The target was the YopX protein domain-containing protein.

Target sequence: MANFRVKEGELYIDDKKVLKGYESFSGWYWFVTEDTGTQDSLMPDGTIIENDRIYFGLVQGFEEEWGYFSEGELHRLINKGKLWEIRKHDLPYSGRR

Starting minibinder sequence: MARTVRLLEELEPGSPKGRYRVEIEDGDMVLSMIYPTREAAERALRRYGVDPADVELVPVVRR

Computed backbone of the complex, before any changes:
């Protein structure tokens, strides 16, 4: 269970500052809290995403889960019009309290 | 509709680290998460309501 709050105009989840986020057309959300650097990512179709940035954050899809995910895979969805980057203060959840 | 679930192992020759990926495709969306161990990936599968015994581990080799 994640604790969302707004402090000084910034969104935090479990005291981790949200850097950016993504929303899918299906109502899924990715809240990026850490940029963990890059790697070459091997995709299931055999292609390689070079210098793929790996984020750590909270993902709200089928379930809510903290974990690592690929910027390159998110960009593939963006290029298909299925996902978009949104500013952290446009993400759901009020900071009221 | 149909949900496709894949458990992938990224095999990097000469690397001390393996990585596991759980990929769930639902309609036109794909959820992909990265795990440091198979056990962690299988725990995630169970959270998604997927029995790990029903999912084939697919080795993927970097070229």
């Amino acid at each position: 269970m994640a604790n969302f709050r707004v402090k000084e105009g910034e969104l935090y989840i479990d005291d981790k500052k949200v850097l950016k986020g993504y929303e899918s057309f299906s109502g899924w959300y990715w809240f990026v809290t850490e940029d963990t650097g890059t790697q070459d990512s091997l995709m299931p179709d055999g292609t390689i995403i070079e210098n793929d940035r790996i984020y750590f954050g909270l993902v709200q899809g089928f379930e809510e889960e903290w974990g690592y995910f690929s910027e390159g895979e998110l960009h593939r969805l963006i290029n298909k019009g299925k996902l978009w980057e949104i500013r952290k203060h446009d993400l759901p959840y009020s900071g009221r309290r | 509709m149909a949900r496709t679930v894949r458990l992938l192992e990224e095999l990097e020759p000469g690397s001390p680290k393996g990585r596991y990926r759980v990929e769930i495709e639902d309609g036109d969306m794909v959820l992909s998460m990265i795990y440091p161990t198979r056990e962690a990936a299988e725990r995630a599968l169970r959270r998604y309501g997927v029995d790990p015994a029903d999912v084939e581990l697919v080795p993927v080799v970097r070229r």

All structures and effects on binding described here were predicted by computer, and none was measured in a laboratory.

The first trial put proline in place of Arg21, a residue on the binder's second strand that formed a salt bridge with target Glu73. The modelled interaction got weaker, so the starting design remained the baseline. No reliable binding arrangement emerged, perhaps because proline both removes the positive charge and fits poorly in a strand.

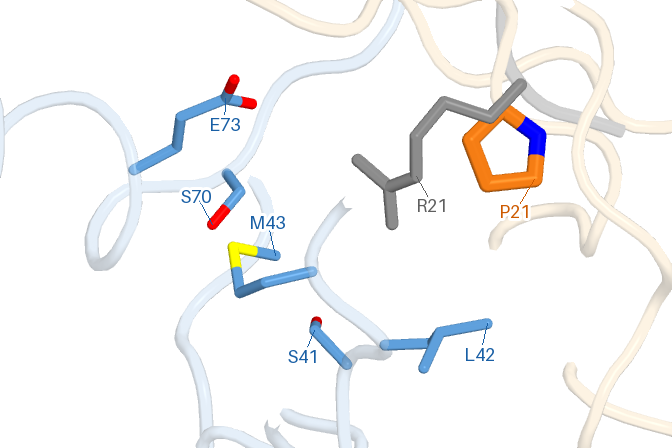
Proline (orange) in place of binder Arg21 (gray), with target residues including Leu42 and Glu73 in blue. These views use one predicted model apiece and draw its polar contacts as dashes; the description keeps to bonds found in a majority of the models.

Next came leucine in place of Arg6, which only grazed target Pro44 from the binder's first strand. This made the modelled interaction much weaker. The binder could not be placed with confidence, an effect that so marginal a contact did not explain.

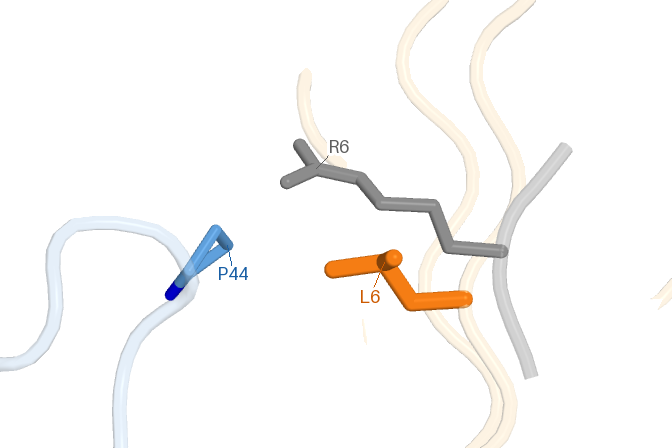
Leucine in place of binder Arg6, with target Pro44.

Phenylalanine in place of Leu31 changed a residue on the binder's third strand that rested against target Trp28. The modelled interaction got stronger, and this design became the baseline. The new ring touched target Trp30, Phe69, Glu73, Leu74 and Leu77, and the backbone of binder Ser32 gained a hydrogen bond to that glutamate. A larger, aromatic side chain probably filled this mostly hydrophobic pocket more completely.

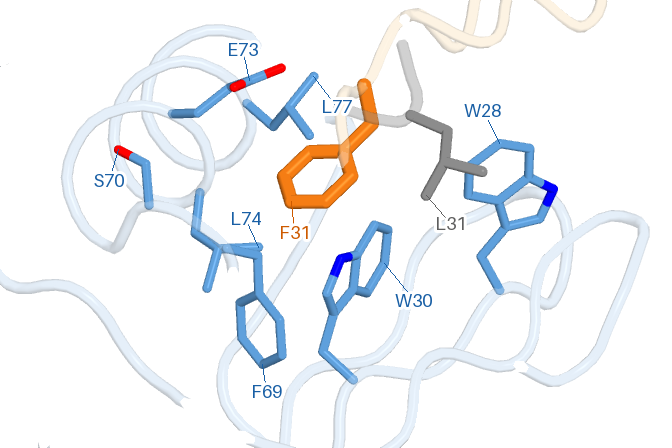
Phenylalanine in place of binder Leu31, with target Trp28, Trp30, Phe69 and Leu77.

Threonine was then tried in place of Phe31, the binder residue now occupying that pocket. The result was a weaker modelled interaction. Threonine reached only target Trp28 and Trp30, and the neighboring backbone hydrogen bond disappeared, suggesting that a small, polar side chain left the pocket underfilled.

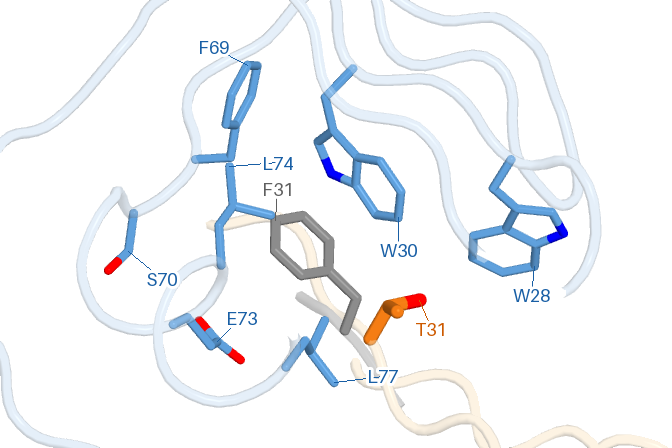
Threonine in place of binder Phe31, with target Trp28, Trp30 and Phe69.

Arginine in place of Ser32 altered the adjacent binder residue, which hydrogen-bonded to target Glu73 through both backbone and side chain. The modelled interaction weakened sharply, leaving the binder's position uncertain. Although arginine complements glutamate in charge, it may have been too long for this spot.

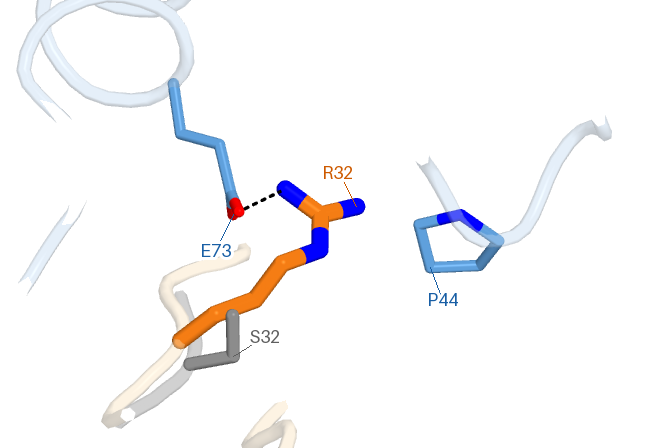
Arginine in place of binder Ser32, with target Pro44 and Glu73.

On the binder's second strand, serine went in place of Ile24, which lay against target Trp28 in the baseline. A much weaker modelled interaction followed, with no dependable placement. Serine probably offered too little nonpolar surface to cover the aromatic ring.

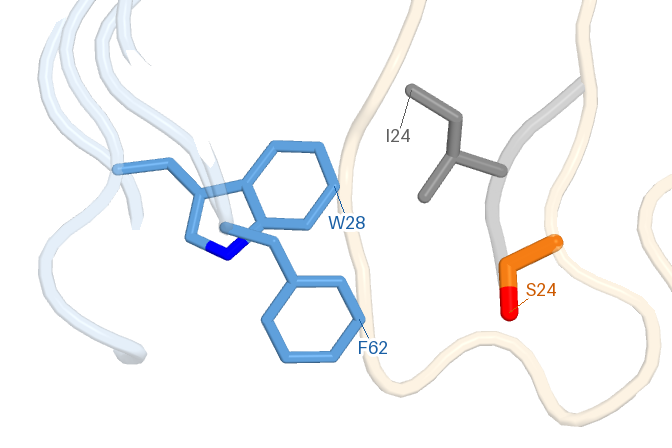
Serine in place of binder Ile24, overlaid on the baseline pose, with target Trp28 and Phe62.

The next trial put tyrosine in place of Arg47, a residue of the binder's helix that leaned on target Glu65 and formed a salt bridge with it. The modelled interaction became far weaker. No convincing complex was predicted, plausibly because a neutral ring could not replace the charge pairing.

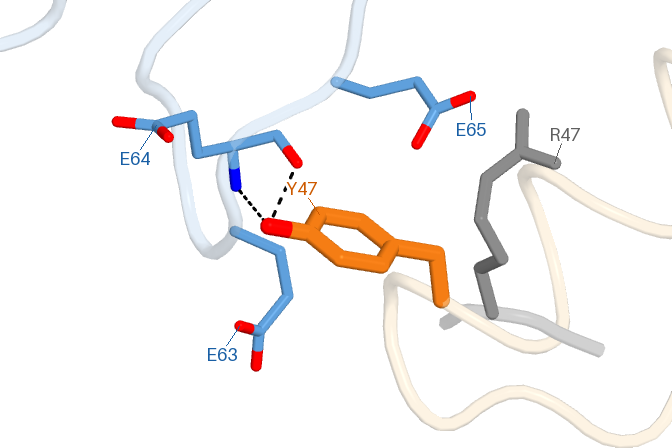
Tyrosine in place of binder Arg47, with target Glu63, Glu64 and Glu65.

Glutamine in place of Met33 changed a third-strand binder residue that touched target Val59, Glu65, Gly67 and Phe69. Here the modelled interaction got weaker. The binder shifted, and glutamine gained a hydrogen bond to target Glu65 while losing contact with Gly67 and Phe69. A polar amide was probably a poor match for this largely nonpolar patch.

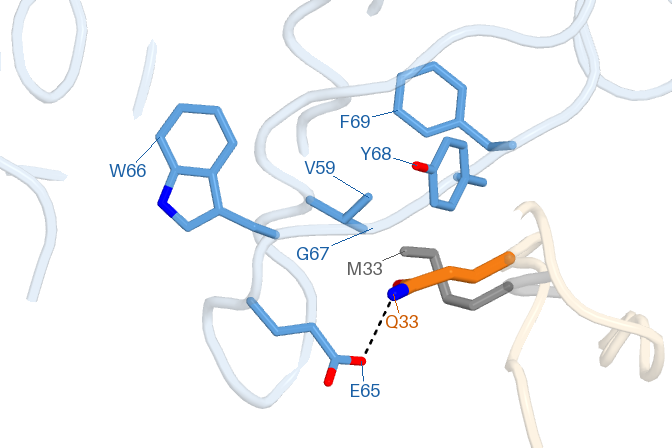
Glutamine in place of binder Met33, with target Val59, Glu65, Gly67 and Phe69.

Farther along the same binder strand, proline went in place of Tyr35, which hydrogen-bonded to target Glu65. This greatly weakened the modelled interaction and left the docking unresolved. Besides removing the aromatic side chain, proline may have distorted the strand where binder Ile34 paired with the backbone of target Tyr68.

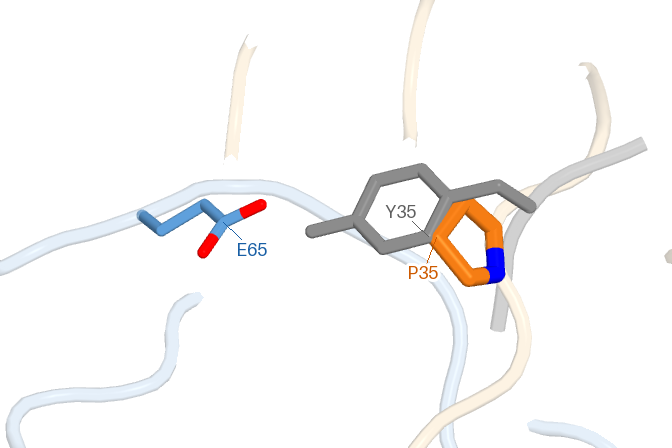
Proline in place of binder Tyr35, overlaid on the baseline pose, with target Glu65.

Another trial placed alanine in place of Phe31, the binder ring lying among target Trp30, Phe69, Glu73, Leu74 and Leu77. The modelled interaction came out much weaker. Alanine touched only target Trp28. Taken with leucine and threonine, this suggested that the position rewarded enough hydrophobic bulk to span the pocket.

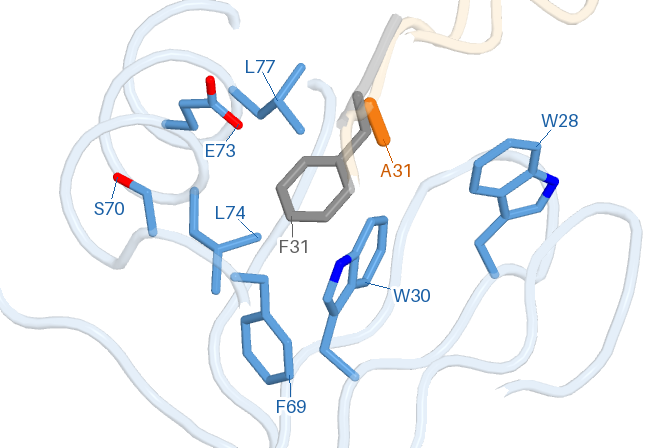
Alanine in place of binder Phe31, with target Trp28, Trp30, Leu74 and Leu77.

In the binder's helix, histidine was tried in place of Tyr48, which contacted target Glu63 and hydrogen-bonded to Glu65. The modelled interaction got far weaker, and no trustworthy arrangement was found. The shorter histidine may have lacked the reach and packing surface of tyrosine.

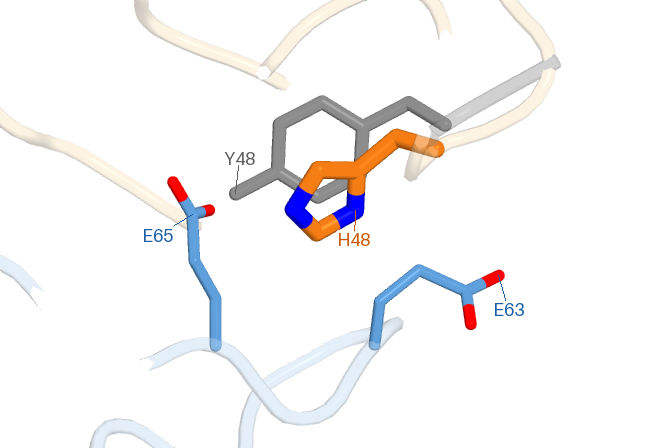
Histidine in place of binder Tyr48, overlaid on the baseline pose, with target Glu63 and Glu65.

Asparagine in place of Ser32 revisited the binder residue hydrogen-bonded to target Glu73. The substitution left the modelled interaction much weaker and the binder's placement in doubt. Since asparagine and arginine can both donate hydrogen bonds, serine's small size was probably what suited this position.

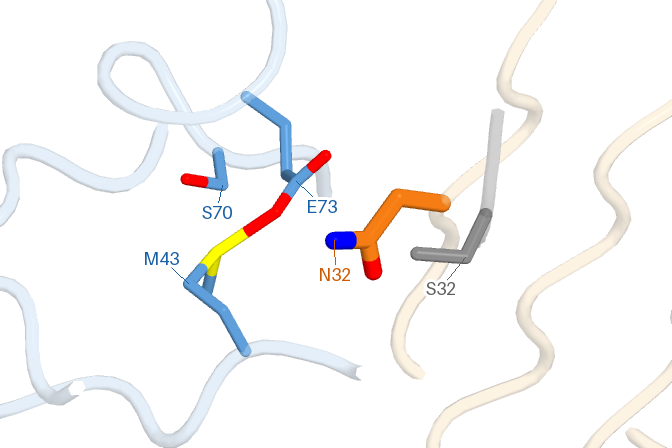
Asparagine in place of binder Ser32, with target Met43, Ser70 and Glu73.

In a binder loop, methionine went in place of Asp28, which touched target Phe25 and hydrogen-bonded through its backbone to target Lys82. The modelled interaction weakened greatly. Methionine only brushed Phe25, and elsewhere binder Arg21 lost its salt bridge and binder Phe31 its contact with target Phe69. Aspartate may have supported the loop's shape while complementing the nearby lysine.

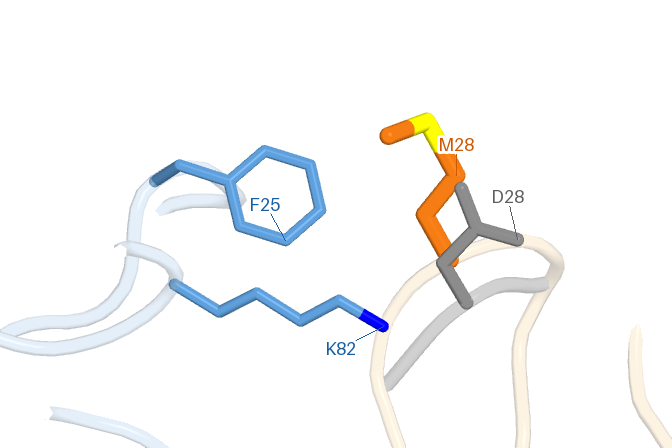
Methionine in place of binder Asp28, with target Phe25 and Lys82.

Leucine in place of Met33 returned to the binder position facing target Val59, Glu65, Gly67 and Phe69. The modelled interaction got much stronger, and this design, which retained Phe31, became the baseline. Leucine touched just Val59 and Gly67 of the target. Binder Arg21 and Tyr35 gained hydrogen bonds to the target backbone at Leu42 and Trp66, respectively, and binder Asp26 met target Trp28. Meanwhile, the side-chain hydrogen bonds from binder Ser32 to target Glu73, and from binder Tyr35 and Tyr48 to target Glu65, disappeared, so these were apparently dispensable. Less flexible than methionine and less polar than glutamine, leucine may have let the strand settle more snugly.

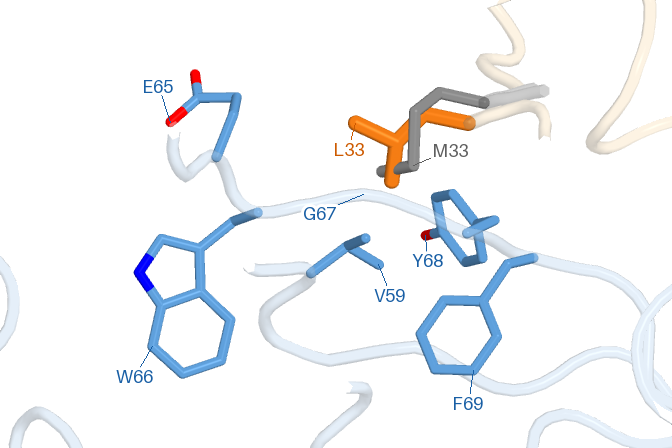
Leucine in place of binder Met33, with target Val59, Glu65, Trp66 and Gly67.

Valine in place of Leu11 changed a binder loop residue with no persistent target contact. The modelled interaction stayed about the same, and the substitution was not kept. Valine likewise made no lasting contact, which probably explained the indifference, although binder Ser15 gained a hydrogen bond to the backbone of target Leu42.

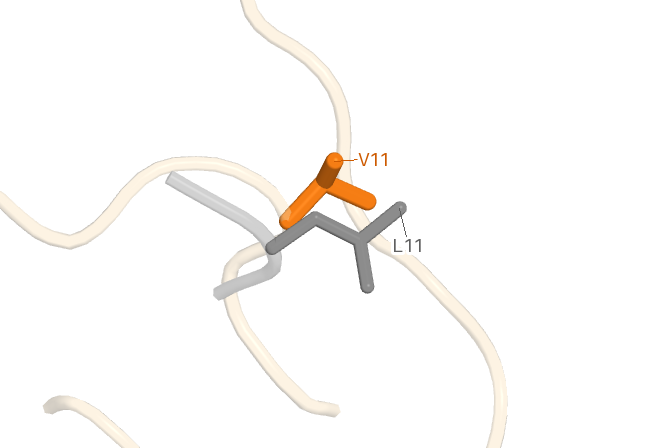
Valine in place of binder Leu11, with no target residue near enough to show.

Glutamate was tried in place of Ala40, a position on the binder's helix that did not consistently touch the target. With the modelled interaction essentially unchanged, the baseline stood. Glutamate found no steady partner either, so its charge presumably lay too far from the interface to matter.

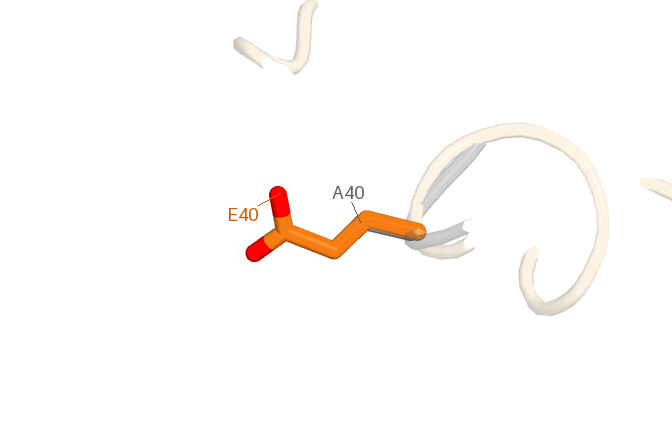
Glutamate in place of binder Ala40, with no target residue close enough to draw.

Proline in place of Arg21 was then tested on the current baseline, where this binder arginine touched target Pro44, hydrogen-bonded to the backbone of Leu42 and formed a salt bridge with Glu73. The modelled interaction became much weaker. Proline made no stable contact, and binder Leu8, Glu10 and Pro16 lost their respective contacts with target Pro44, Leu42 and Gln39. Gains elsewhere, including a salt bridge from binder Asp28 to target Lys82, did not compensate. Arginine seemed to anchor this side of the interface, though strand distortion by proline could also have contributed.

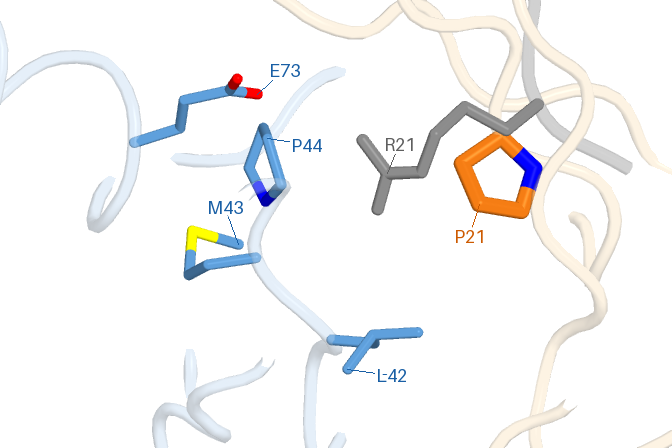
Proline in place of binder Arg21, with target Leu42, Met43, Pro44 and Glu73.

The best design overall carried phenylalanine in place of Leu31 and leucine in place of Met33. Its interface was confidently predicted, and its modelled interaction was much stronger than that of the starting design.

Final minibinder sequence: MARTVRLLEELEPGSPKGRYRVEIEDGDMVFSLIYPTREAAERALRRYGVDPADVELVPVVRR

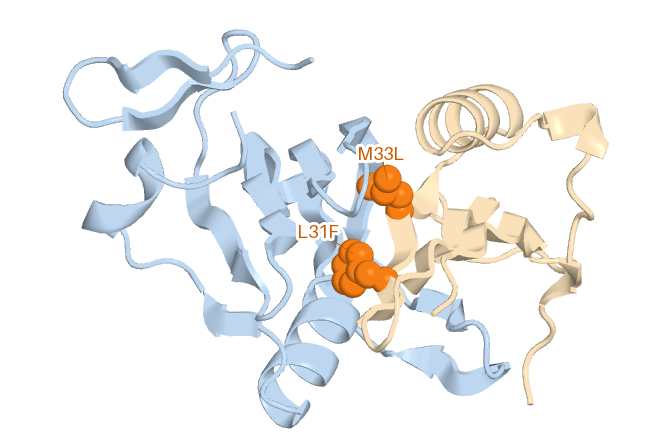
The final complex, with the target in pale blue, the binder in pale orange and the side chains changed from the start as orange spheres.

Against this target, the predictions favored a binder strand that paired through Ile34 with the backbone of target Tyr68 and presented well-fitted hydrophobic side chains. Binder position 31 did best with a large aromatic ring for the pocket around target Trp28, Trp30, Phe69 and Leu77, and position 33 with leucine against target Val59 and Gly67, with a small serine between them. Around this core, the predictions favored keeping binder Arg21 and Arg47 near target glutamates, nonpolar Ile24 against target aromatic rings, Asp28 near target Lys82, and Tyr35 and Tyr48 for packing and hydrogen bonds to the target backbone. Binder Arg6 was also preferred to leucine, for unclear reasons. They disfavored proline in the contacting strands, small or polar residues at the hydrophobic positions, and larger side chains at binder position 32.